# Fitting a helical minibinder to an anti-sigma factor antagonist

The site on this anti-sigma factor antagonist from Victivallis poses a mixed chemical problem. Its helices present leucines, isoleucines and a phenylalanine among serines and charged side chains. A binder has to cover the nonpolar surface while leaving nearby polar groups a partner or access to water.

Target sequence: MELDFKSENGVTVLTMSGRLDSATSGPAEQKISEELSRGGSWIVLMRDLEYVSSAGLRVFLLMAKRLRAAGGKLALAEPAPGVREVLDISGFSTIFTICGDLNDARTALQ

The starting binder, 86 residues long: NNLSEEEIEEIKKRLLEAMEEALEKLSPESHKLIDIVYELFEWILEEAGDIYSKEDFEKYIELFKEGDLEALQEATIEMNEKFIRN

This is the structural model for those sequences.
């Protein structure tokens, strides 16, 4: 599981690569929590995210809660079909902004 | 409104039993949904049980027993939104 953080103009794009599961979600949550000090709004770019378990879904809920408390927003971008199915099942498609590409996610956060 | 450790453990046991009953009587294509929503609710109970009532979890347990997948998904959305808001 690899995490890459790039911030520009009050928006952080977190690129997640690999698998977000019970083995990787704890370390990922810890790293993301450290980076939330960047402030602003975030986009999770899921282009290279191969798999998300229920343990991985917790990470997104925690991000959303902390960003909302700080006045920021969260969008999810470019989920692969398998990941999108997990997001749909969990009701995340109703809760989160989910976009088919990064540029749409940037527009949605304006 | 805070759940005691004993109440949490009792609710966890009942939730697991209801989930297992749902898996036994519902078709395999429903199992992914059942697994995902069960694990989210179990985690929310441990992580933030104090913002929810015992009645909230009892309703979810009953929905599992009934096997009402649409209602389970709706309940999951509501609990997730409450978690984010609080």
């Amino acid at each position: 599981m690899e995490l890459d953080f790039k911030s520009e103009n009050g928006v952080t794009v977190l690129t997640m690569s690999g698998r977000l599961d019970s083995a990787t979600s704890g370390p990922a949550e810890q790293k993301i929590s450290e980076e939330l000090s960047r402030g602003g709004s975030w986009i999770v770019l899921m282009r290279d995210l191969e798999y998300v378990s229920s343990a991985g879904l917790r990470v997104f809920l925690l991000m959303a809660k902390r960003l909302r408390a700080a006045g920021g927003k969260l969008a999810l971008a470019e989920p692969a079909p398998g990941v999108r199915e997990v997001l749909d099942i969990s009701g995340f498609s109703t809760i989160f902004t989910i976009c088919g590409d990064l540029n749409d996610a940037r527009t949605a956060l304006q | 409104n805070n759940l005691s450790e004993e109440e949490i453990e009792e609710i966890k046991k009942r939730l697991l039993e209801a989930m297992e009953e749902a898996l036994e009587k519902l078709s395999p294509e429903s199992h992914k949904l059942i697994d995902i929503v069960y694990e989210l609710f179990e985690w929310i109970l441990e992580e933030a049980g104090d913002i929810y009532s015992k009645e909230d979890f009892e309703k979810y347990i009953e929905l599992f027993k009934e096997g009402d997948l649409e209602a389970l998904q709706e309940a999951t959305i509501e609990m997730n939104e409450k978690f984010i808001r609080n």

All structures here are computational predictions, and all outcomes are calculated from their interfaces rather than measured. The binder meets the target with helices 2 and 4. Each design mutates the baseline, the best binder so far, and is compared with it.

## The helix 2 edge and the helix 4 face

With E39->S, L40->Q and N86->Q introduced, predicted affinity holds about steady. S39 keeps the hydrogen bond to target S54, while Q40 only grazes target L57, where leucine packed. Position 86 still just brushes target K65. The starting binder remains the baseline.

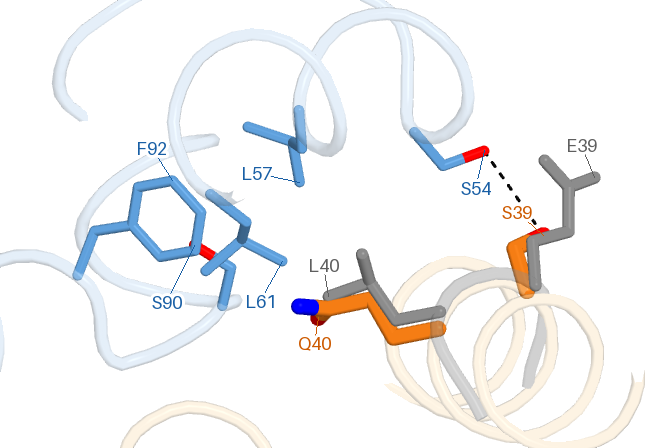
Close-up of L40->Q and E39->S near target S54, L57 and L61, with old side chains gray, new ones orange and target residues blue. Each close-up shows one of several predicted models, with close polar atoms joined by dashes; the text follows the consensus of the predictions, so the two can differ.

The mutant carrying Q73->N, E81->K and F83->P shows greatly diminished predicted binding. No reliable complex emerges. In the baseline, Q73 hydrogen-bonds to the backbone of target D88 and I89, E81 rests on target I95, and F83 covers target L61, L62 and K65. Proline removes that ring and may also distort helix 4.

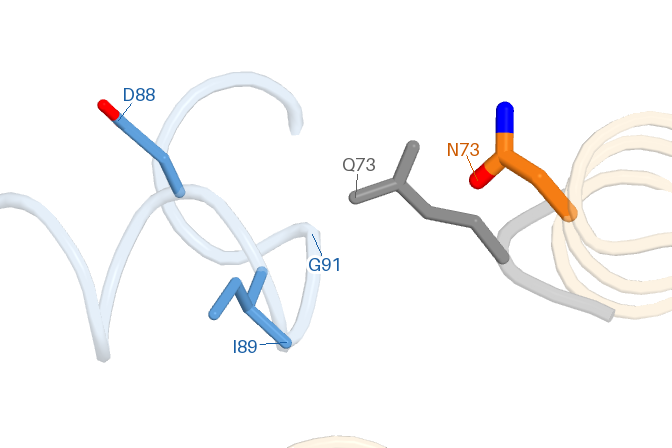
Q73->N near target D88, I89 and G91, with the variant laid onto the baseline's pose.

For the E81->D and I84->T variant, binding is expected to decrease. D81 trades packing on target I95 for a salt bridge to target R68, and T84 hydrogen-bonds to that arginine too. Threonine keeps contact with target A64 but gives up L61 and F96. The new polar bonds apparently cannot repay the lost nonpolar cover.

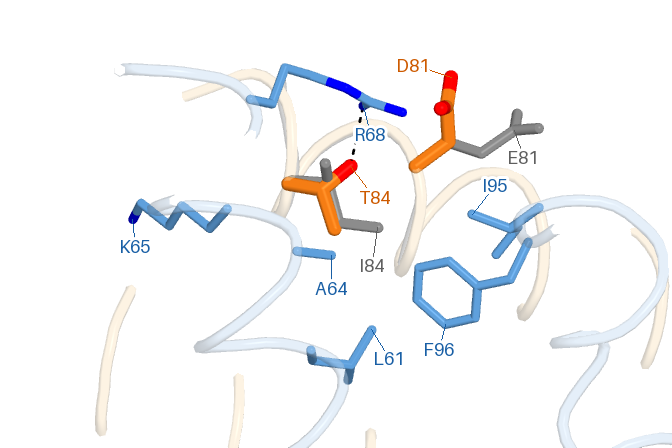
I84->T and E81->D beside target L61, A64, R68, I95 and F96.

After L33->I, T76->I and I84->G, predicted affinity is sharply reduced, and the binder's placement is uncertain. Originally, L33 packs against target I89 and T76 skims target S90. Glycine is a plausible culprit, since it removes the broadly packed side chain at 84 and favors a helix poorly.

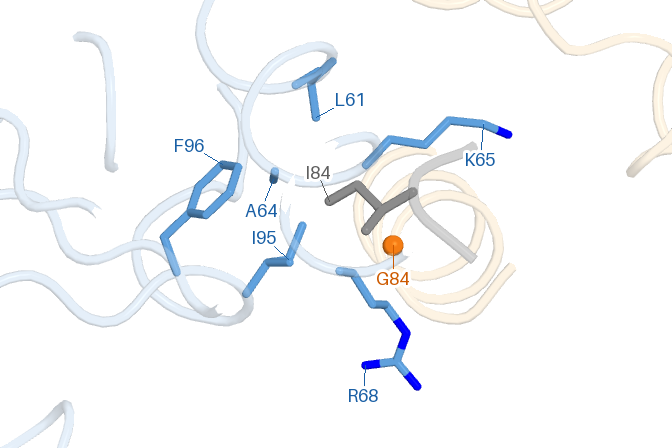
I84->G near target L61, A64, R68 and F96.

## Around target I89 and L61

With L3->I, L33->M and N80->R in place, modelled affinity falls steeply. Position 3 has no lasting target contact, and M33 still meets target I89. R80 keeps the hydrogen bond to the target S90 backbone but brings a charge against target L61, F92 and I95, which may be costly. Binder K32 and I36 also leave target I89, and K32 loses its salt bridge to target E85.

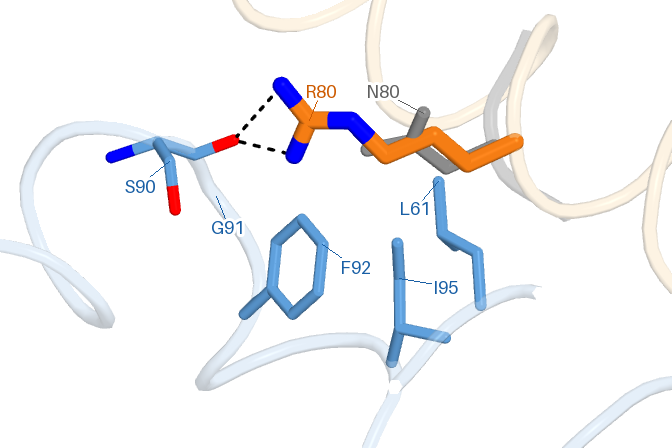
N80->R among target L61, S90, F92 and I95.

Combining E39->K, F83->M and I84->L greatly diminishes predicted binding. K39 touches target S54 without the former hydrogen bond. L84 still packs broadly, but M83 only grazes target K65, abandoning L61 and L62. Flexible methionine seems a poor substitute for the flat ring, although any of these mutations could contribute.

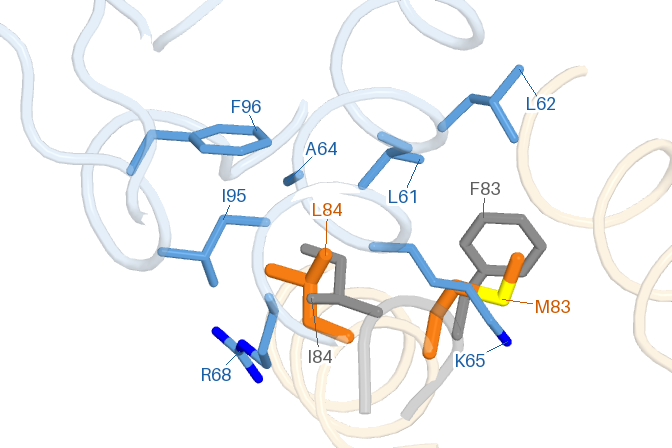
I84->L and F83->M beside target L61, L62, A64, K65 and R68.

The K32->L, L33->V and R85->Y variant is expected to bind about as well as the baseline, which stays. L32 and V33 both pack on target I89, and Y85 lies against target R68 as arginine did. The salt bridge from K32 to target E85 disappears, so it looks dispensable, though new packing of binder W43 on target L61 may compensate.

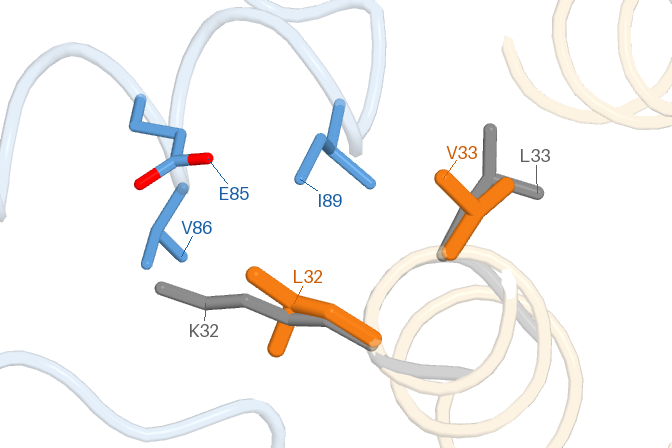
K32->L and L33->V near target E85, V86 and I89.

Predicted affinity after I36->V, N80->Y and F83->L is reduced. V36 shifts from target I89 toward S54. Y80 adds packing on target F92, but L83 holds only target L61, letting go of L62 and K65. Binder I77 and I84 shed contacts too, suggesting that helix 4 sits less snugly.

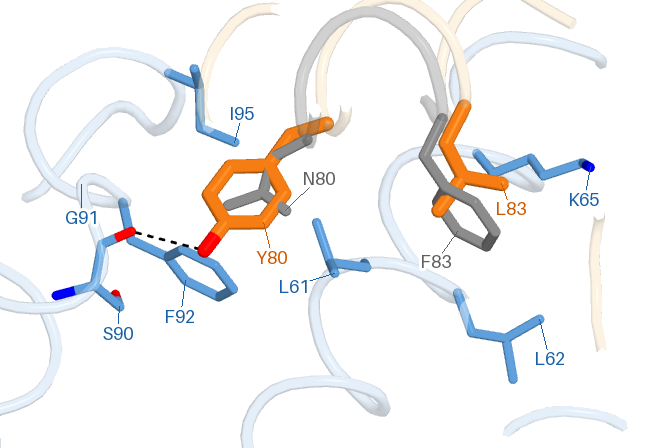
N80->Y and F83->L beside target L61, L62, K65, S90 and F92.

With L33->M and I34->V introduced, predicted affinity rises. M33 packs on target I89 as leucine did, and position 34 makes no steady target contact. Binder I36 loses its packing on target I89 and N80 its hydrogen bond to target S90, so the contacts do not explain the gain. Both mutations enter the baseline. M33 evidently need not be harmful, which points to its earlier companions as the cause of that loss.

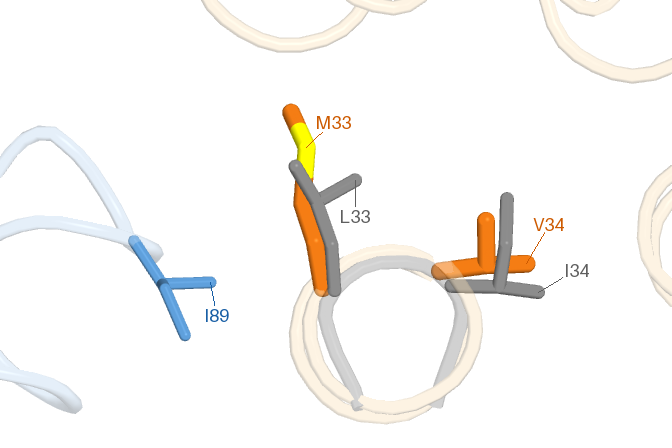
L33->M and I34->V, with target I89.

## The central patch and its polar rim

The mutant with L40->V, F83->S and R85->E has greatly diminished predicted binding and no dependable docked arrangement. In the baseline, these positions pack on target L57, the L61 patch and R68, respectively. Shrinking nonpolar side chains on both helices probably leaves too little to seat the binder.

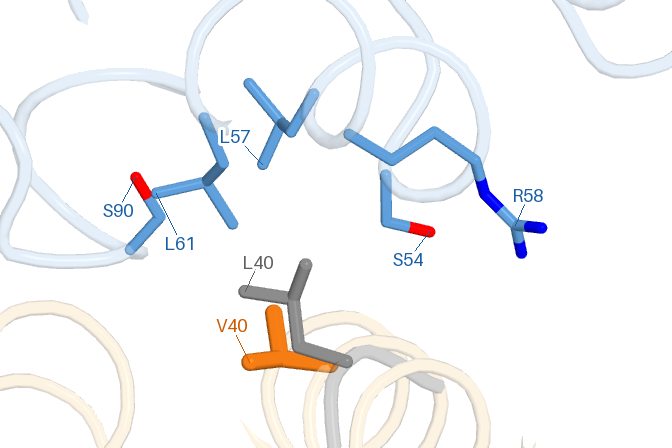
L40->V near target L57, R58 and L61.

With M33->F, I51->Q and F83->A, binding is expected to decrease sharply. F33 still meets target I89, and Q51 gives up only a faint contact with target K65. A83 cannot reach target L61 or L62, and binder W43 also leaves L62. Uncovering these leucines is the likeliest cost.

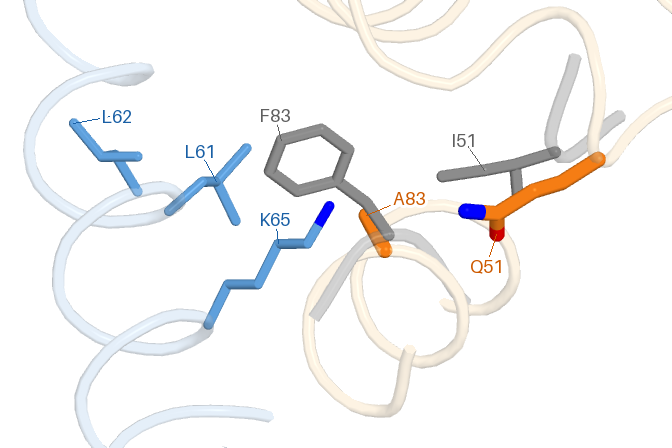
F83->A and I51->Q near target L61, L62 and K65.

After I36->R, Q73->V and F83->L, modelled affinity is much reduced, with no trustworthy complex to inspect. Arginine puts a long, charged side chain where I36 skimmed target L57, V86 and I89. Valine cannot make glutamine's side-chain hydrogen bonds to the target backbone, and the ring at 83 is again missing.

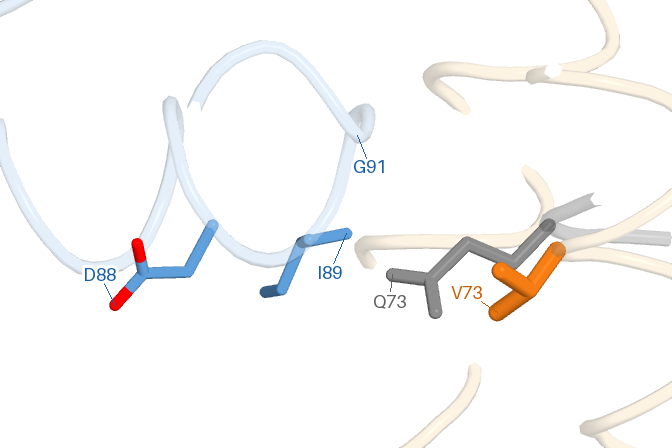
Q73->V near target D88, I89 and G91, with the variant laid onto the baseline's pose.

With N2->S and E39->D introduced, predicted affinity holds roughly steady, and the baseline is kept. Position 2 has no persistent target contact. D39 packs and hydrogen-bonds with target S54 just as glutamate does, suggesting that this serine accepts partners of different lengths.

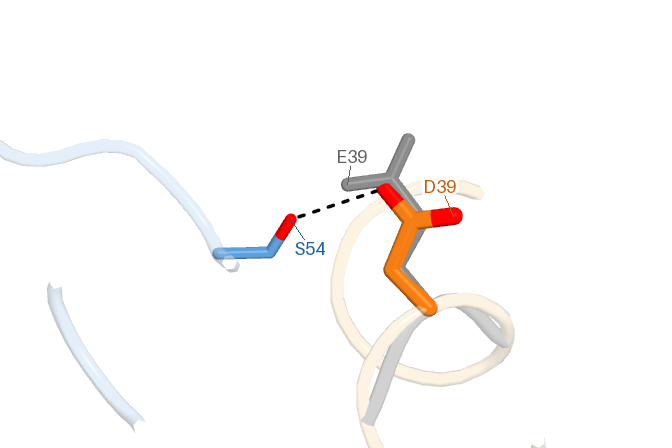
E39->D beside target S54.

Pairing K32->Y with Q73->N diminishes predicted binding. Y32 replaces the salt bridge to target E85 with a hydrogen bond and leaves target I89. The shorter N73 reaches the backbone of target D88 but no longer that of I89. Since the salt bridge looked dispensable earlier, the loosened hold on I89 is the more likely cause.

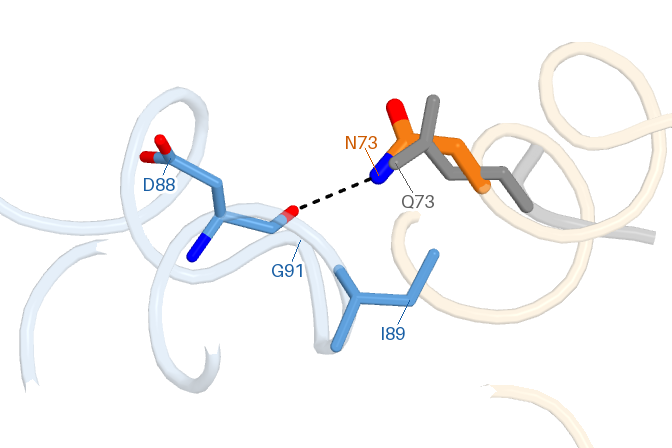
Q73->N near target D88, I89 and G91.

For the I36->V and L40->Y variant, binding is expected to decrease greatly. V36 packs on target I89 and makes a backbone hydrogen bond to target S54. Y40 moves from target L57 to L61, while binder W43 loses target L62 and I77 loses target I95. The bulky ring may push its neighbors out of position.

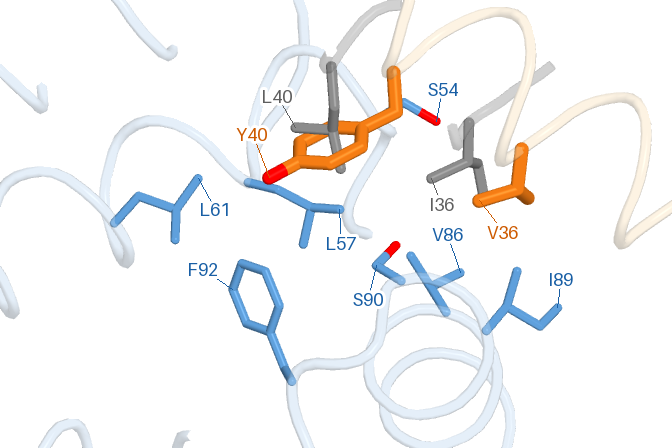
L40->Y and I36->V among target S54, L57, L61 and I89.

Predicted affinity after Q73->S and F83->Q is strongly reduced, and the binding geometry is unresolved. Serine is probably too short to bridge the backbone of target D88 and I89 as Q73 does. Glutamine at 83 offers a polar amide to the target leucines that phenylalanine covered.

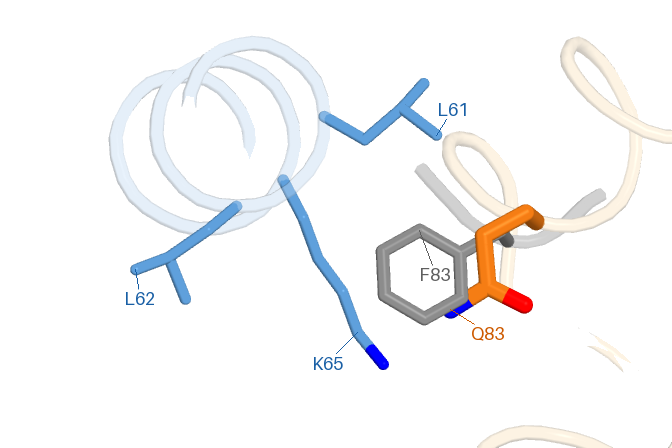
F83->Q near target L61, L62 and K65.

## The surfaces near target L62 and I95

With W43->Y and I77->Q introduced, predicted affinity falls steeply. Y43 keeps target R58 but exchanges L62 for L61. Q77 retains target T94 while losing G91 and I95. Hydrogen bonds from the binder to target S54 and D88 also vanish. A smaller ring and a more polar side chain appear to loosen both helices, though their shares cannot be separated.

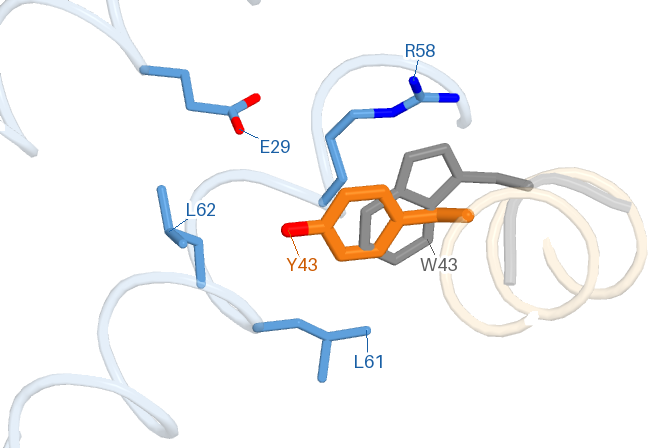
W43->Y beside target R58, L61 and L62.

The mutant carrying F57->L, N80->Q and E81->R shows enhanced predicted binding. Binder position 57, in helix 3, has no steady target contact, and R81 only brushes target T94 and I95. Q80 leaves target L61 but restores the hydrogen bond to the S90 backbone and packs on F92 and I95. Binder L40 gains target R58 and F92. Glutamine may supply reach without arginine's charge or tyrosine's bulk, but no mutation is tested alone. All three are carried forward.

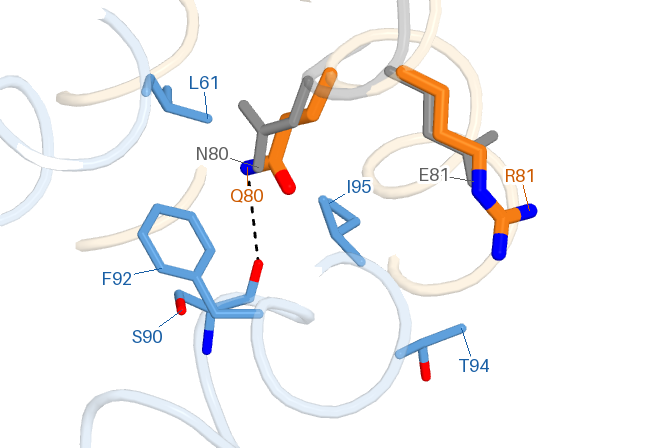
N80->Q and E81->R beside target L61, S90, F92, T94 and I95.

## The whole interface

The best design overall combines L33->M, I34->V, F57->L, N80->Q and E81->R. It has a confidently modelled interface and is predicted to bind far better than the starting binder.

Its sequence: NNLSEEEIEEIKKRLLEAMEEALEKLSPESHKMVDIVYELFEWILEEAGDIYSKEDLEKYIELFKEGDLEALQEATIEMQRKFIRN

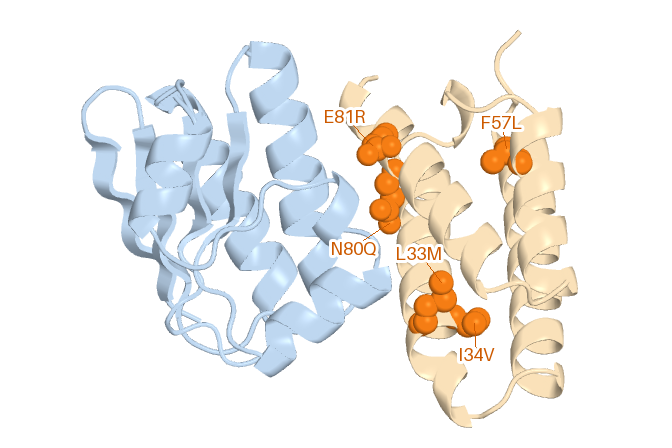
The whole final complex, with the target pale blue, the binder pale orange and side chains that differ from the start as orange spheres.

The predictions favor continuous nonpolar cover over target L57, L61, L62, F92 and I95. On the binder, that means large aromatics at W43 and F83 and aliphatic side chains at L40, I77 and I84. Every design replacing F83 or I84 fares worse, though always with other mutations present. Target I89 suits nonpolar neighbors such as binder M33 and I36.

For polar contacts, the predictions favor glutamines at binder positions 73 and 80, long enough to reach the backbone of target D88, I89 and S90. Glutamate, aspartate or serine at binder 39 can partner target S54, and salt bridges at the rim seem optional. The changes to avoid are shrinking the aromatics, placing arginine at 36 or 80, crowding position 40 with a ring, putting proline or glycine in helix 4, and trading nonpolar packing for polar bonds at the edge.